# An antibody Fv against a nucleoside 2-deoxyribosyltransferase

## The starting interface

We begin with an antibody Fv modelled against a largely helical patch on nucleoside 2-deoxyribosyltransferase from Candidatus Cryosericum septentrionale. Every structure and every change in binding here is computed, and none is measured.

The target: MRCIYLAHAVTNAASGYEDMRVAIRTAVPDAKCIEPEGRLLPEIIAETAFDGIKACDVLVADISEYSIGVGVEIGYAFGLGKQIVLIAKETAKDEISPFLRGIAPDILFYSSVGDLSRQLARALRRDNFP

The starting design: VH: QVQLQQSGAELVRPGTSVKISCKASGYTFTKRDIGWVKQRPGHGLEWIGDIYPGNGFTNYNEKFKGKATLTADTSSSTAYMQLSSLTSEDSAVYFCATINNALDYWGQGTTLTVSS VL: DIQMTQSSSSFSVSLGDRTTITCKASEDLRNDLAWFQQKPGNAPRLLISGATKLHTGVPSRFSGSGSGKDYTLSITSLQTEDVATYYCQQYVALPFTFGGGTKLEIK

Backbone model:
Amino acid sequence: MRCIYLAHAVTNAASGYEDMRVAIRTAVPDAKCIEPEGRLLPEIIAETAFDGIKACDVLVADISEYSIGVGVEIGYAFGLGKQIVLIAKETAKDEISPFLRGIAPDILFYSSVGDLSRQLARALRRDNFP
Amino acid sequence: QVQLQQSGAELVRPGTSVKISCKASGYTFTKRDIGWVKQRPGHGLEWIGDIYPGNGFTNYNEKFKGKATLTADTSSSTAYMQLSSLTSEDSAVYFCATINNALDYWGQGTTLTVSS
Amino acid sequence: DIQMTQSSSSFSVSLGDRTTITCKASEDLRNDLAWFQQKPGNAPRLLISGATKLHTGVPSRFSGSGSGKDYTLSITSLQTEDVATYYCQQYVALPFTFGGGTKLEIK
């Protein structure tokens, strides 16, 4: 069973996060998802995220909106050698940090939930390859 | 401009297999999914499955698992659909189409007639 | 599977009139909805994607609207070349599914 850590900007992206969740459930319906919890005390936030990232097989991060927190999560997963899949809305394509492109040069740019689901299935499912 | 050219009409007997081709041009073949659609009179349109030629990844409608096999040959920019164990229920027009969100560019269709 | 229902299988309209074709889904499509036109002997032609986005080369008399489970294709100033069968299709989830089609005729 794949374990997926979902990283996303907490504010101003609520509808985008729901799209991400729907796409992942469709692409990998039997995966266990670790999602960041909402309001946590500052002394717990980073530890909780890092524990979730340690436990995951793959980190999927929505980088459509700038977020220092998401950047820290990506960096930690990278340092641990985790599989990293970066997703972004097509409309954000020209605003992606060169640093993040260096971490995962094949960013999945999407324009719909169905499009994202198709791309995630290709990236995360192994049993459909010849 | 995206173009999909399908192989010609087929008249075959029940119990046999057929392979329909879909030759693509006007775009990077390995970078876009190709889907397959069945149309019978009175039954509308049914999605069969699709293939991503870049790595061979496939999705199948459960109704067509075991019936249809999708492949792609990147050297010829051609997608294929093989239909096996043919019955009269397989008589239809079959389309290939590129997927960019929706099924945006379509081949001309291939008519398959399964007749005893 | 997401069921797609087009309540009218056919109807007749006068040239120049405005007409609408409806499509109802069993689940929220999140606007991952396309409309197609098909004339006899031809492949379907994409008219609209994303519920409202007009595809390249499609006349502006076609438009799409709706959200959630309910979607509408509108044709203003109906022309003779608009006689066809119209299908909706969802692409939010696999399997992709289509409506049963609505045949548009000129009276």
């Amino acid at each position: 069973m794949r374990c997926i850590y979902l990283a996303h900007a907490v504010t101003n992206a609520a509808s985008g996060y729901e799209d991400m969740r729907v796409a992942i459930r469709t692409a990998v319906p039997d995966a266990k998802c670790i999602e960041p919890e909402g309001r946590l005390l500052p002394e717990i936030i980073a530890e909780t995220a890092f524990d979730g990232i340690k436990a995951c097989d793959v980190l999927v991060a929505d980088i459509s909106e700038y977020s220092i927190g998401v950047g820290v999560e990506i960096g930690y997963a990278f340092g641990l050698g985790k599989q990293i899949v970066l997703i972004a809305k097509e409309t954000a394509k020209d605003e992606i940090s060169p640093f993040l492109r260096g971490i995962a040069p094949d960013i999945l740019f999407y324009s719909s939930v169905g499009d994202l689901s198709r791309q995630l299935a290709r990236a995360l499912r192994r049993d459909n390859f010849p | 401009q995206v173009q999909l050219q399908q192989s010609g009409a087929e008249l075959v007997r029940p119990g046999t297999s057929v392979k329909i081709s879909c030759k693509a041009s006007g775009y990077t073949f390995t970078k876009r999914d190709i889907g397959w659609v069945k149309q019978r009179p009175g039954h509308g349109l049914e999605w069969i499955g699709d293939i991503y030629p870049g790595n061979g990844f496939t999705n199948y409608n459960e109704k067509f698992k075991g019936k249809a096999t999708l492949t792609a040959d990147t050297s010829s920019s051609t997608a294929y659909m093989q239909l096996s164990s043919l019955t009269s229920e397989d008589s239809a027009v079959y389309f290939c189409a590129t997927i960019n969100n929706a099924l945006d560019y379509w081949g001309q269709g291939t008519t398959l007639t399964v007749s005893s | 599977d997401i069921q797609m229902t087009q309540s009218s299988s056919s109807f007749s309209v006068s040239l120049g009139d405005r007409t609408t074709i409806t499509c109802k889904a069993s689940e929220d499509l999140r606007n991952d909805l396309a409309w197609f036109q098909q004339k006899p002997g031809n492949a379907p032609r994409l008219l609209i994607s994303g519920a409202t986005k007009l595809h390249t080369g499609v006349p502006s008399r076609f438009s799409g609207s709706g959200s959630g489970k309910d979607y509408t294709l509108s044709i203003t100033s109906l022309q003779t070349e608009d006689v066809a069968t119209y299908y909706c299709q969802q692409y939010v989830a696999l399997p992709f599914t289509f409506g049963g089609g609505t045949k548009l005729e000129i009276k």

HC and LC mark the antibody's heavy and light chains, each numbered sequentially; residues without either label belong to the target.

At the centre is Arg118, which forms salt bridges with HC Asp33 and HC Asp50 and lies against HC Ile99 and LC Phe96. HC Tyr52 and HC Phe57 rest on Arg122. On the other side, LC Arg30 pairs with Asp19, and LC Asp32 hydrogen-bonds to the backbone of Val113 and Gly114. Each step is compared with the parent sequence, the best design so far.

## Around Arg118

Our first step is LC p.Tyr91Phe, at a CDR-L3 tyrosine that grazes Ser112 and Gly114. Predicted affinity decreases sharply, and the parent sequence stays. The variant has no reliable pose, and such light contacts do not explain why a hydroxyl matters so much.

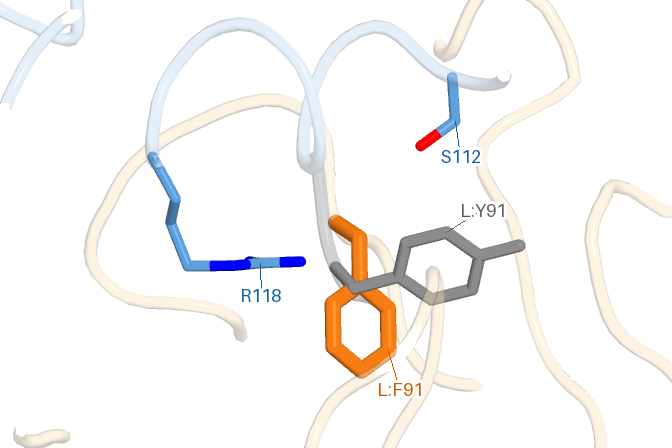
LC p.Tyr91Phe near Ser112 and Arg118, with the old side chain gray, the new one orange and target residues blue. Each close-up shows one of several predicted models, with close polar atoms joined by dashes; the text counts only contacts that most of the models share.

Next comes HC p.Asp33Tyr/p.Asp50Leu/p.Phe57Pro. Both aspartates pair with Arg118, HC Asp33 also reaches Arg122, and the phenylalanine covers Ala121, Arg122, Asn128 and Phe129. The set scores far below the parent sequence and is dropped. No dependable pose emerges, plausibly because the arginines lose their counter-charges and an aromatic cover at once.

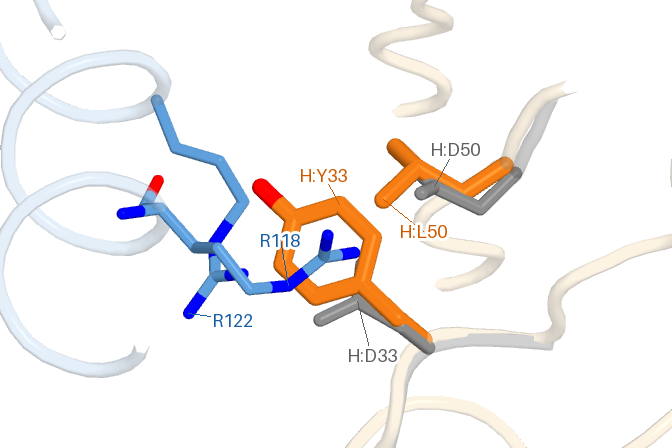
HC p.Asp33Tyr/p.Asp50Leu overlaid on the parent pose, beside Arg118 and Arg122.

LC p.Phe96Leu replaces a ring that lies against Arg118. This is predicted to strengthen binding, and we carry it forward. Leucine only brushes the arginine; HC Asp33 keeps its salt bridges but stops packing on Arg118, and LC Arg30 gains a hydrogen bond to the Ser15 backbone. A smaller hydrophobic residue may let the partners settle more comfortably.

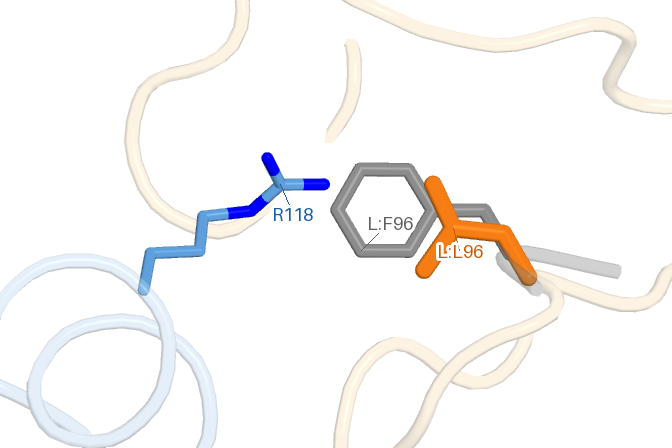
LC p.Phe96Leu beside Arg118.

In HC p.Asn55Arg/p.Ile99Asp/p.Asn101Pro, the old residues respectively touch Phe129, pack against Arg118 and hydrogen-bond to Ser111 and Ser112. The combination is predicted to be strongly deleterious and is set aside. Its placement is uncertain. Adding positive charge near target arginines or losing the isoleucine's packing could be responsible.

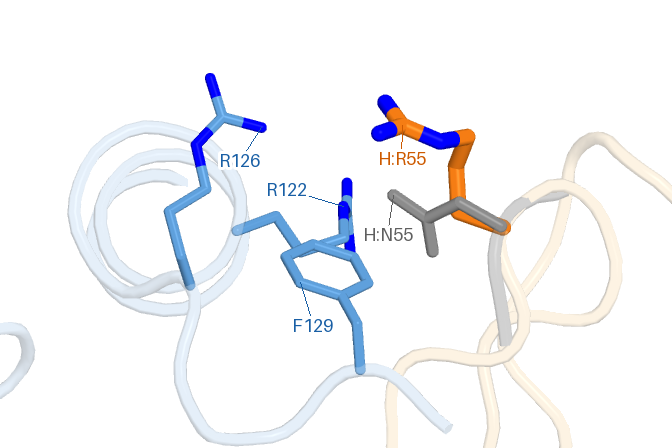
HC p.Asn55Arg overlaid on the parent pose, with Arg122, Arg126 and Phe129.

## The light-chain loops

Now we combine HC p.Asn55Asp with LC p.Val92Leu/p.Pro95Val. The asparagine touches Phe129, the valine rests on Val113, and the proline has no steady contact. The modelled interface improves, giving a new parent sequence.

HC Asp55 skims Arg122, LC Leu92 stays on Val113, and LC Val95 remains out of contact. LC Leu94 now packs against Ser117 and Arg118, and HC Phe57 against Arg125, although LC Arg30 loses its Ser15 and Val113 contacts and LC Asp32 its bond to Val113. CDR-L3 may be settling differently, and the added acid suits a basic surface, but no one substitution can take the credit.

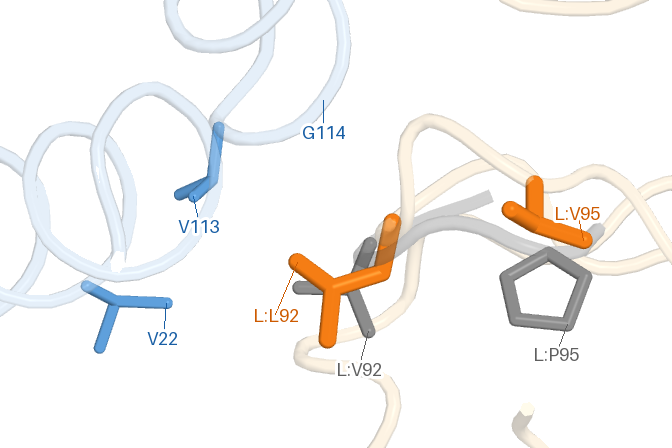
LC p.Val92Leu/p.Pro95Val with Val22, Val113 and Gly114.

LC p.Arg30Leu/p.Asp32Ser/p.Ala93Gly changes the arginine contacting Asp19 and Val22, the aspartate bonded to Gly114, and an alanine grazing Thr26. Predicted affinity decreases, so we keep the parent sequence. Leucine retains Val22, but serine only brushes Gly114, and glycine lightly touches Thr26 and Arg118. The lost salt bridge and hydrogen bond are the likely cost.

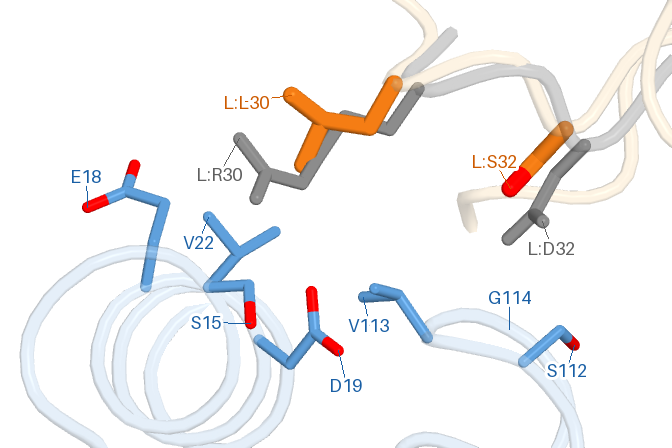
LC p.Arg30Leu/p.Asp32Ser with Ser15, Asp19, Val22 and Gly114 among the residues drawn.

The next step joins HC p.Asp33Glu to LC p.Arg30Tyr/p.Leu94Glu. It alters a partner of Arg118 and Arg122, the partner of Asp19, and the leucine on Ser117 and Arg118. It is predicted to weaken binding greatly and is discarded.

HC Glu33 preserves both salt bridges, while LC Glu94 pairs with Arg125 and makes a backbone hydrogen bond with Arg118. However, LC Tyr30 keeps only Val22, and HC Ile99 leaves Arg118. The new polar contacts apparently cannot repay the lost packing and Asp19 pairing.

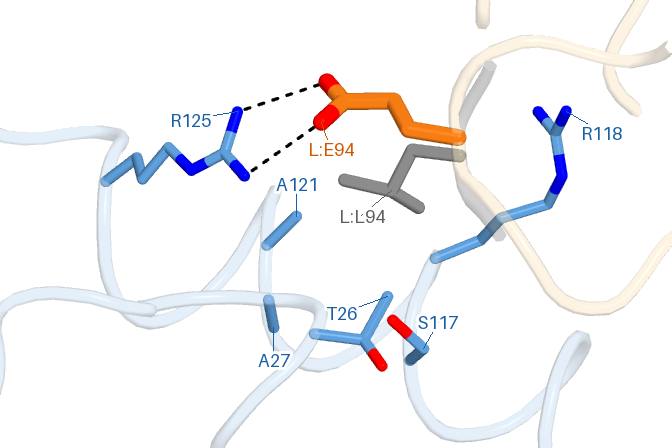
LC p.Leu94Glu with Thr26, Ser117, Arg118 and Arg125 among its neighbours.

## CDR-H3 and CDR-L3

Consider HC p.Thr28Asp/p.Asn101Pro with LC p.Tyr91Asp. The threonine has no steady contact, the asparagine bonds to Ser111 and Ser112, and the tyrosine skims Ser112 and Gly114. The set is predicted to be neutral and is not kept. HC Pro101 packs against Asp115, perhaps offsetting the lost bonds; LC Asp91 grazes Gly114, and HC Asp28 stays clear.

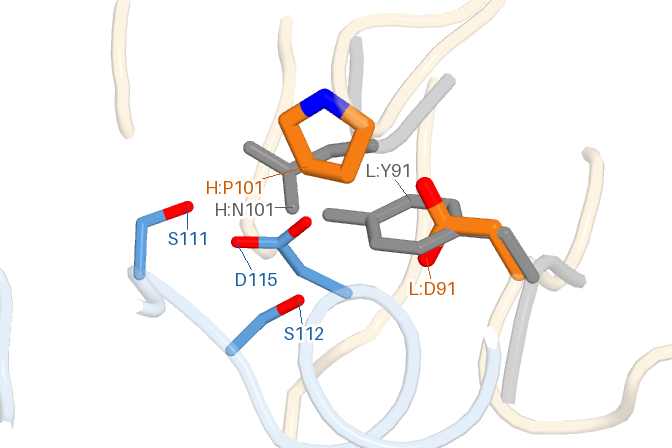
HC p.Asn101Pro and LC p.Tyr91Asp with Ser111, Ser112 and Asp115.

We return to LC p.Tyr91Phe alone, with the tyrosine still skimming Ser112 and Gly114. It scores level with the parent sequence, which stays. Phenylalanine makes the same light contacts. Compared with the first step, this suggests that the hydroxyl's importance depends on the surrounding sequence.

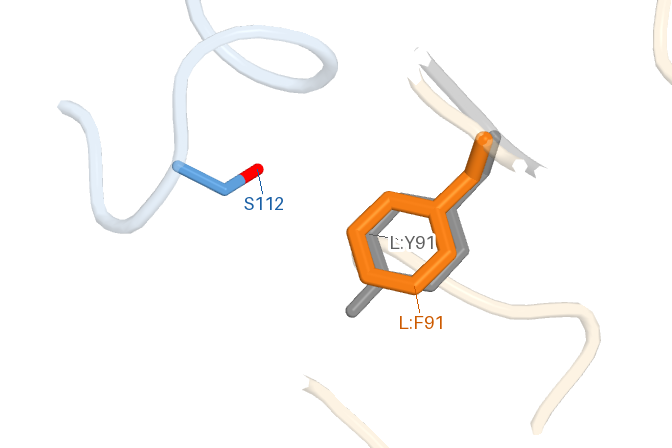
LC p.Tyr91Phe beside Ser112.

Then HC p.Asn101Pro/p.Ala102Pro accompanies LC p.Tyr91Phe. The asparagine bonds to the two serines, the alanine has no steady contact, and the tyrosine touches lightly as before. This scores above the parent sequence and replaces it.

HC Pro101 packs against both Asp115 and Arg118, HC Pro102 stays out of contact, and LC Phe91 is still a glancing neighbour. LC Arg30 regains Ser15. Proline restricts the backbone, so the pair may hold CDR-H3 in a suitable shape, though it is never tested alone.

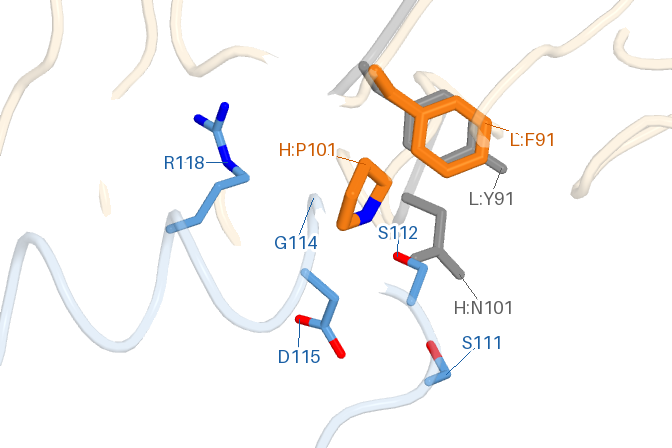
HC p.Asn101Pro and LC p.Tyr91Phe with Ser111, Ser112, Gly114, Asp115 and Arg118.

## CDR-H2 and the rim

HC p.Asp50Asn/p.Tyr52Arg/p.Phe57Leu changes a partner of Arg118, the ring on Arg122, and the ring spanning Ala121, Arg122 and Arg125. Predicted affinity decreases steeply, and the set is dropped. There is no trustworthy pose to inspect, but trading an acid and two rings for a more positive loop probably suits this basic helix poorly.

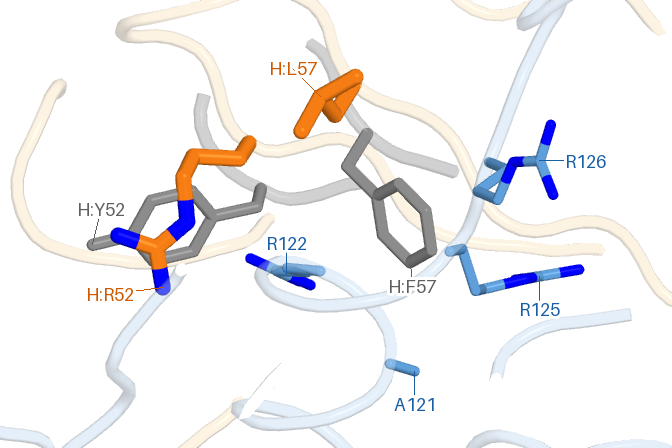
HC p.Tyr52Arg/p.Phe57Leu with Ala121, Arg122, Arg125 and Arg126.

LC p.Leu29Val shortens a residue with no steady target contact. Predicted affinity is about unchanged, and we retain leucine. Valine also stays clear. LC Arg30 loses Ser15 and Glu18, and LC Leu94 loses Thr26, suggesting that these contacts contribute little.

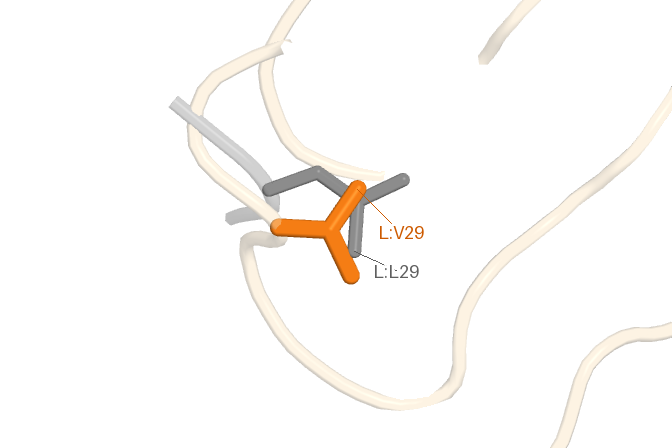
LC p.Leu29Val, with no target residue close enough to draw.

Next, HC p.Asp50Tyr/p.Asn100Tyr comes with LC p.Asp32Glu. The old residues respectively pair with Arg118, brush Ser111 and Asp115, and bond to Gly114. The modelled interface deteriorates, so the parent sequence stands.

LC Glu32 adds hydrogen bonds to Ser112 and the Val113 backbone, but HC Tyr50 merely packs against Arg118, and HC Tyr100 has no steady contact. HC Pro101 loses both partners, and LC Arg30 loses Ser15. Losses at the centre probably outweigh the extra bonds.

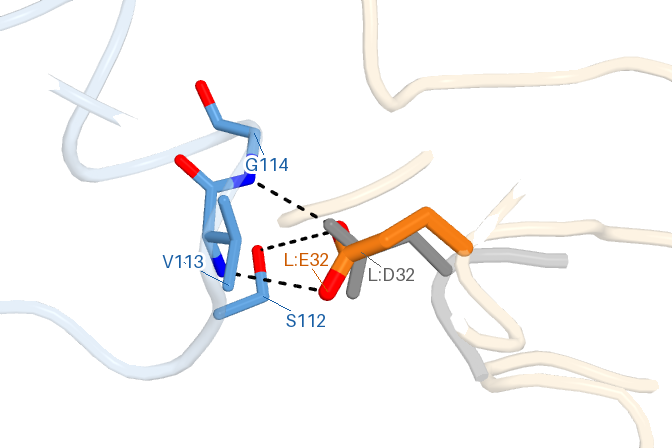
LC p.Asp32Glu with Ser112, Val113 and Gly114.

LC p.Thr52Ser trims a CDR-L2 residue that makes no steady contact. It is predicted to be neutral and is not adopted. Serine likewise stays off the target, and the Ser15 bond of LC Arg30 disappears at no evident cost.

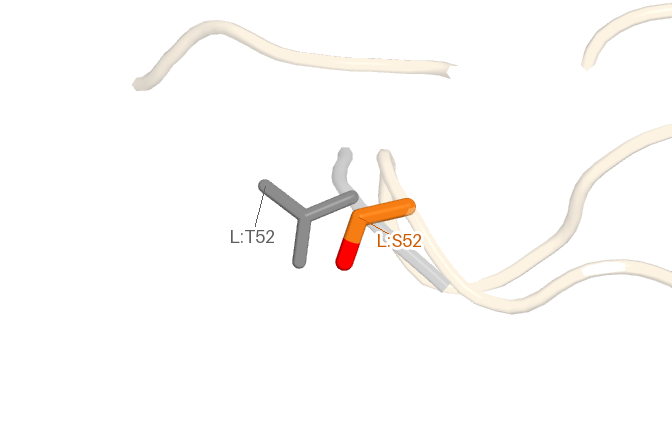
LC p.Thr52Ser, with no target residue within drawing range.

HC p.Gly56Asp adds an acid at another position without steady contact. It scores about the same, and glycine stays. The aspartate finds no partner, while LC Arg30 loses Ser15 and Glu18. Negative charge alone seems insufficient here.

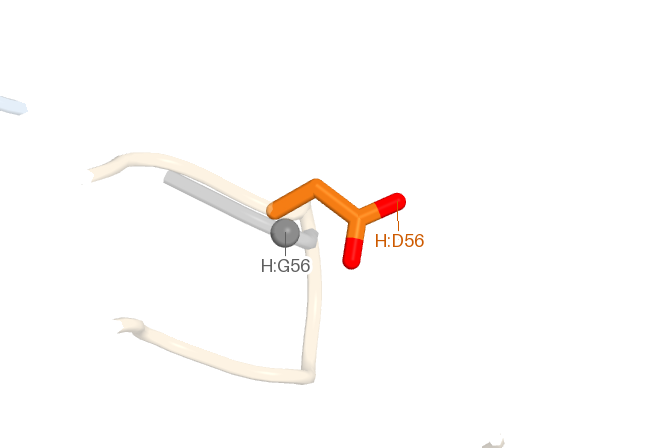
HC p.Gly56Asp, with no target residue near enough to show.

HC p.Gly56Arg is now combined with LC p.Asp32Glu/p.Leu96Asn, altering that glycine, the partner of Gly114, and the leucine brushing Arg118. This is predicted to weaken binding and is not retained.

HC Arg56 has no steady contact, LC Glu32 makes its extra bonds again, and LC Asn96 still brushes Arg118. HC Pro101 loses Arg118, and LC Arg30 loses Ser15. Looser packing at the centre may be the cause.

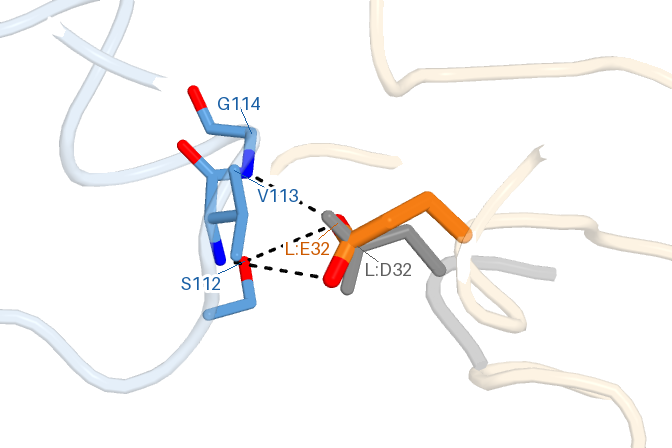
LC p.Asp32Glu beside Ser112, Val113 and Gly114.

HC p.Asp55Tyr joins LC p.Ala93Asp/p.Leu96Pro, at residues that lightly touch Arg122 and Arg126, Thr26, and Arg118, respectively. The set scores far below the parent sequence and is dropped. HC Tyr55 packs against Arg126, both LC positions keep their glancing contacts, and HC Pro101 again loses Arg118. These modest shifts do not explain so large a fall; the lost acid or a distorted CDR-L3 might contribute.

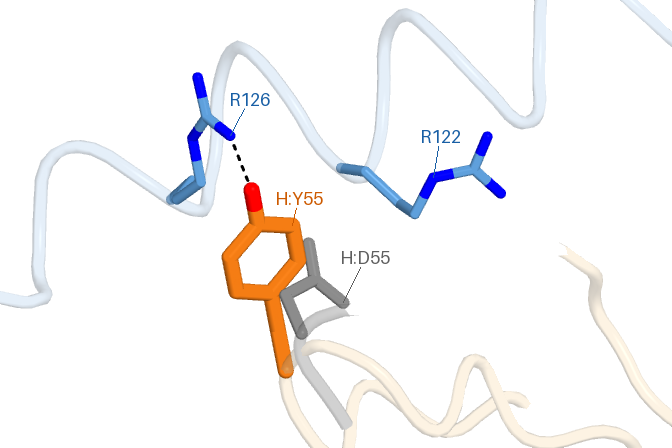
HC p.Asp55Tyr with Arg122 and Arg126.

## The interface as a whole

The best design carries HC p.Asn55Asp/p.Asn101Pro/p.Ala102Pro and LC p.Tyr91Phe/p.Val92Leu/p.Pro95Val/p.Phe96Leu. Its predicted binding is far stronger than at the start, and its interface is modelled with confidence.

Its sequence: VH: QVQLQQSGAELVRPGTSVKISCKASGYTFTKRDIGWVKQRPGHGLEWIGDIYPGDGFTNYNEKFKGKATLTADTSSSTAYMQLSSLTSEDSAVYFCATINPPLDYWGQGTTLTVSS VL: DIQMTQSSSSFSVSLGDRTTITCKASEDLRNDLAWFQQKPGNAPRLLISGATKLHTGVPSRFSGSGSGKDYTLSITSLQTEDVATYYCQQFLALVLTFGGGTKLEIK

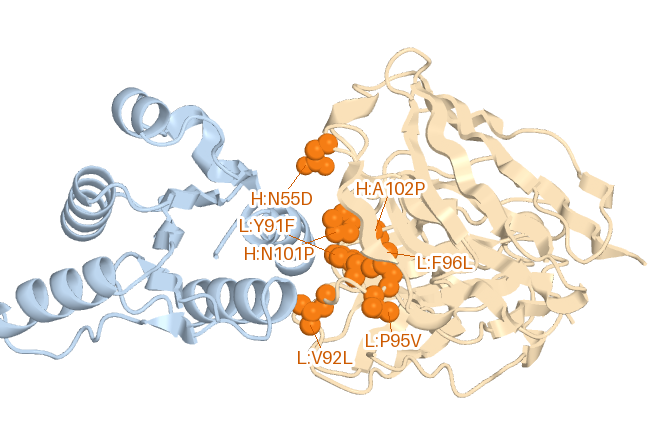
The final complex, with the target pale blue, the binder pale orange and side chains that differ from the start as orange spheres.

So what does this target want? The predictions favor surrounding Arg118 with acids at HC 33 and 50 and nonpolar packing from HC Ile99, HC Pro101 and LC Leu94, with leucine preferred to phenylalanine at LC 96. They favor aromatic rings at HC 52 and 57 over Arg122, arginine at LC 30 for Asp19, aspartate at LC 32 for the Gly114 backbone, and a hydrophobic residue at LC 92 on Val113.

Most of this evidence comes from combined substitutions. With that caution, the predictions argue against removing the central acids or the Asp19 pairing, adding positive charge to CDR-H2, or trading packing around Arg118 for extra polar contacts.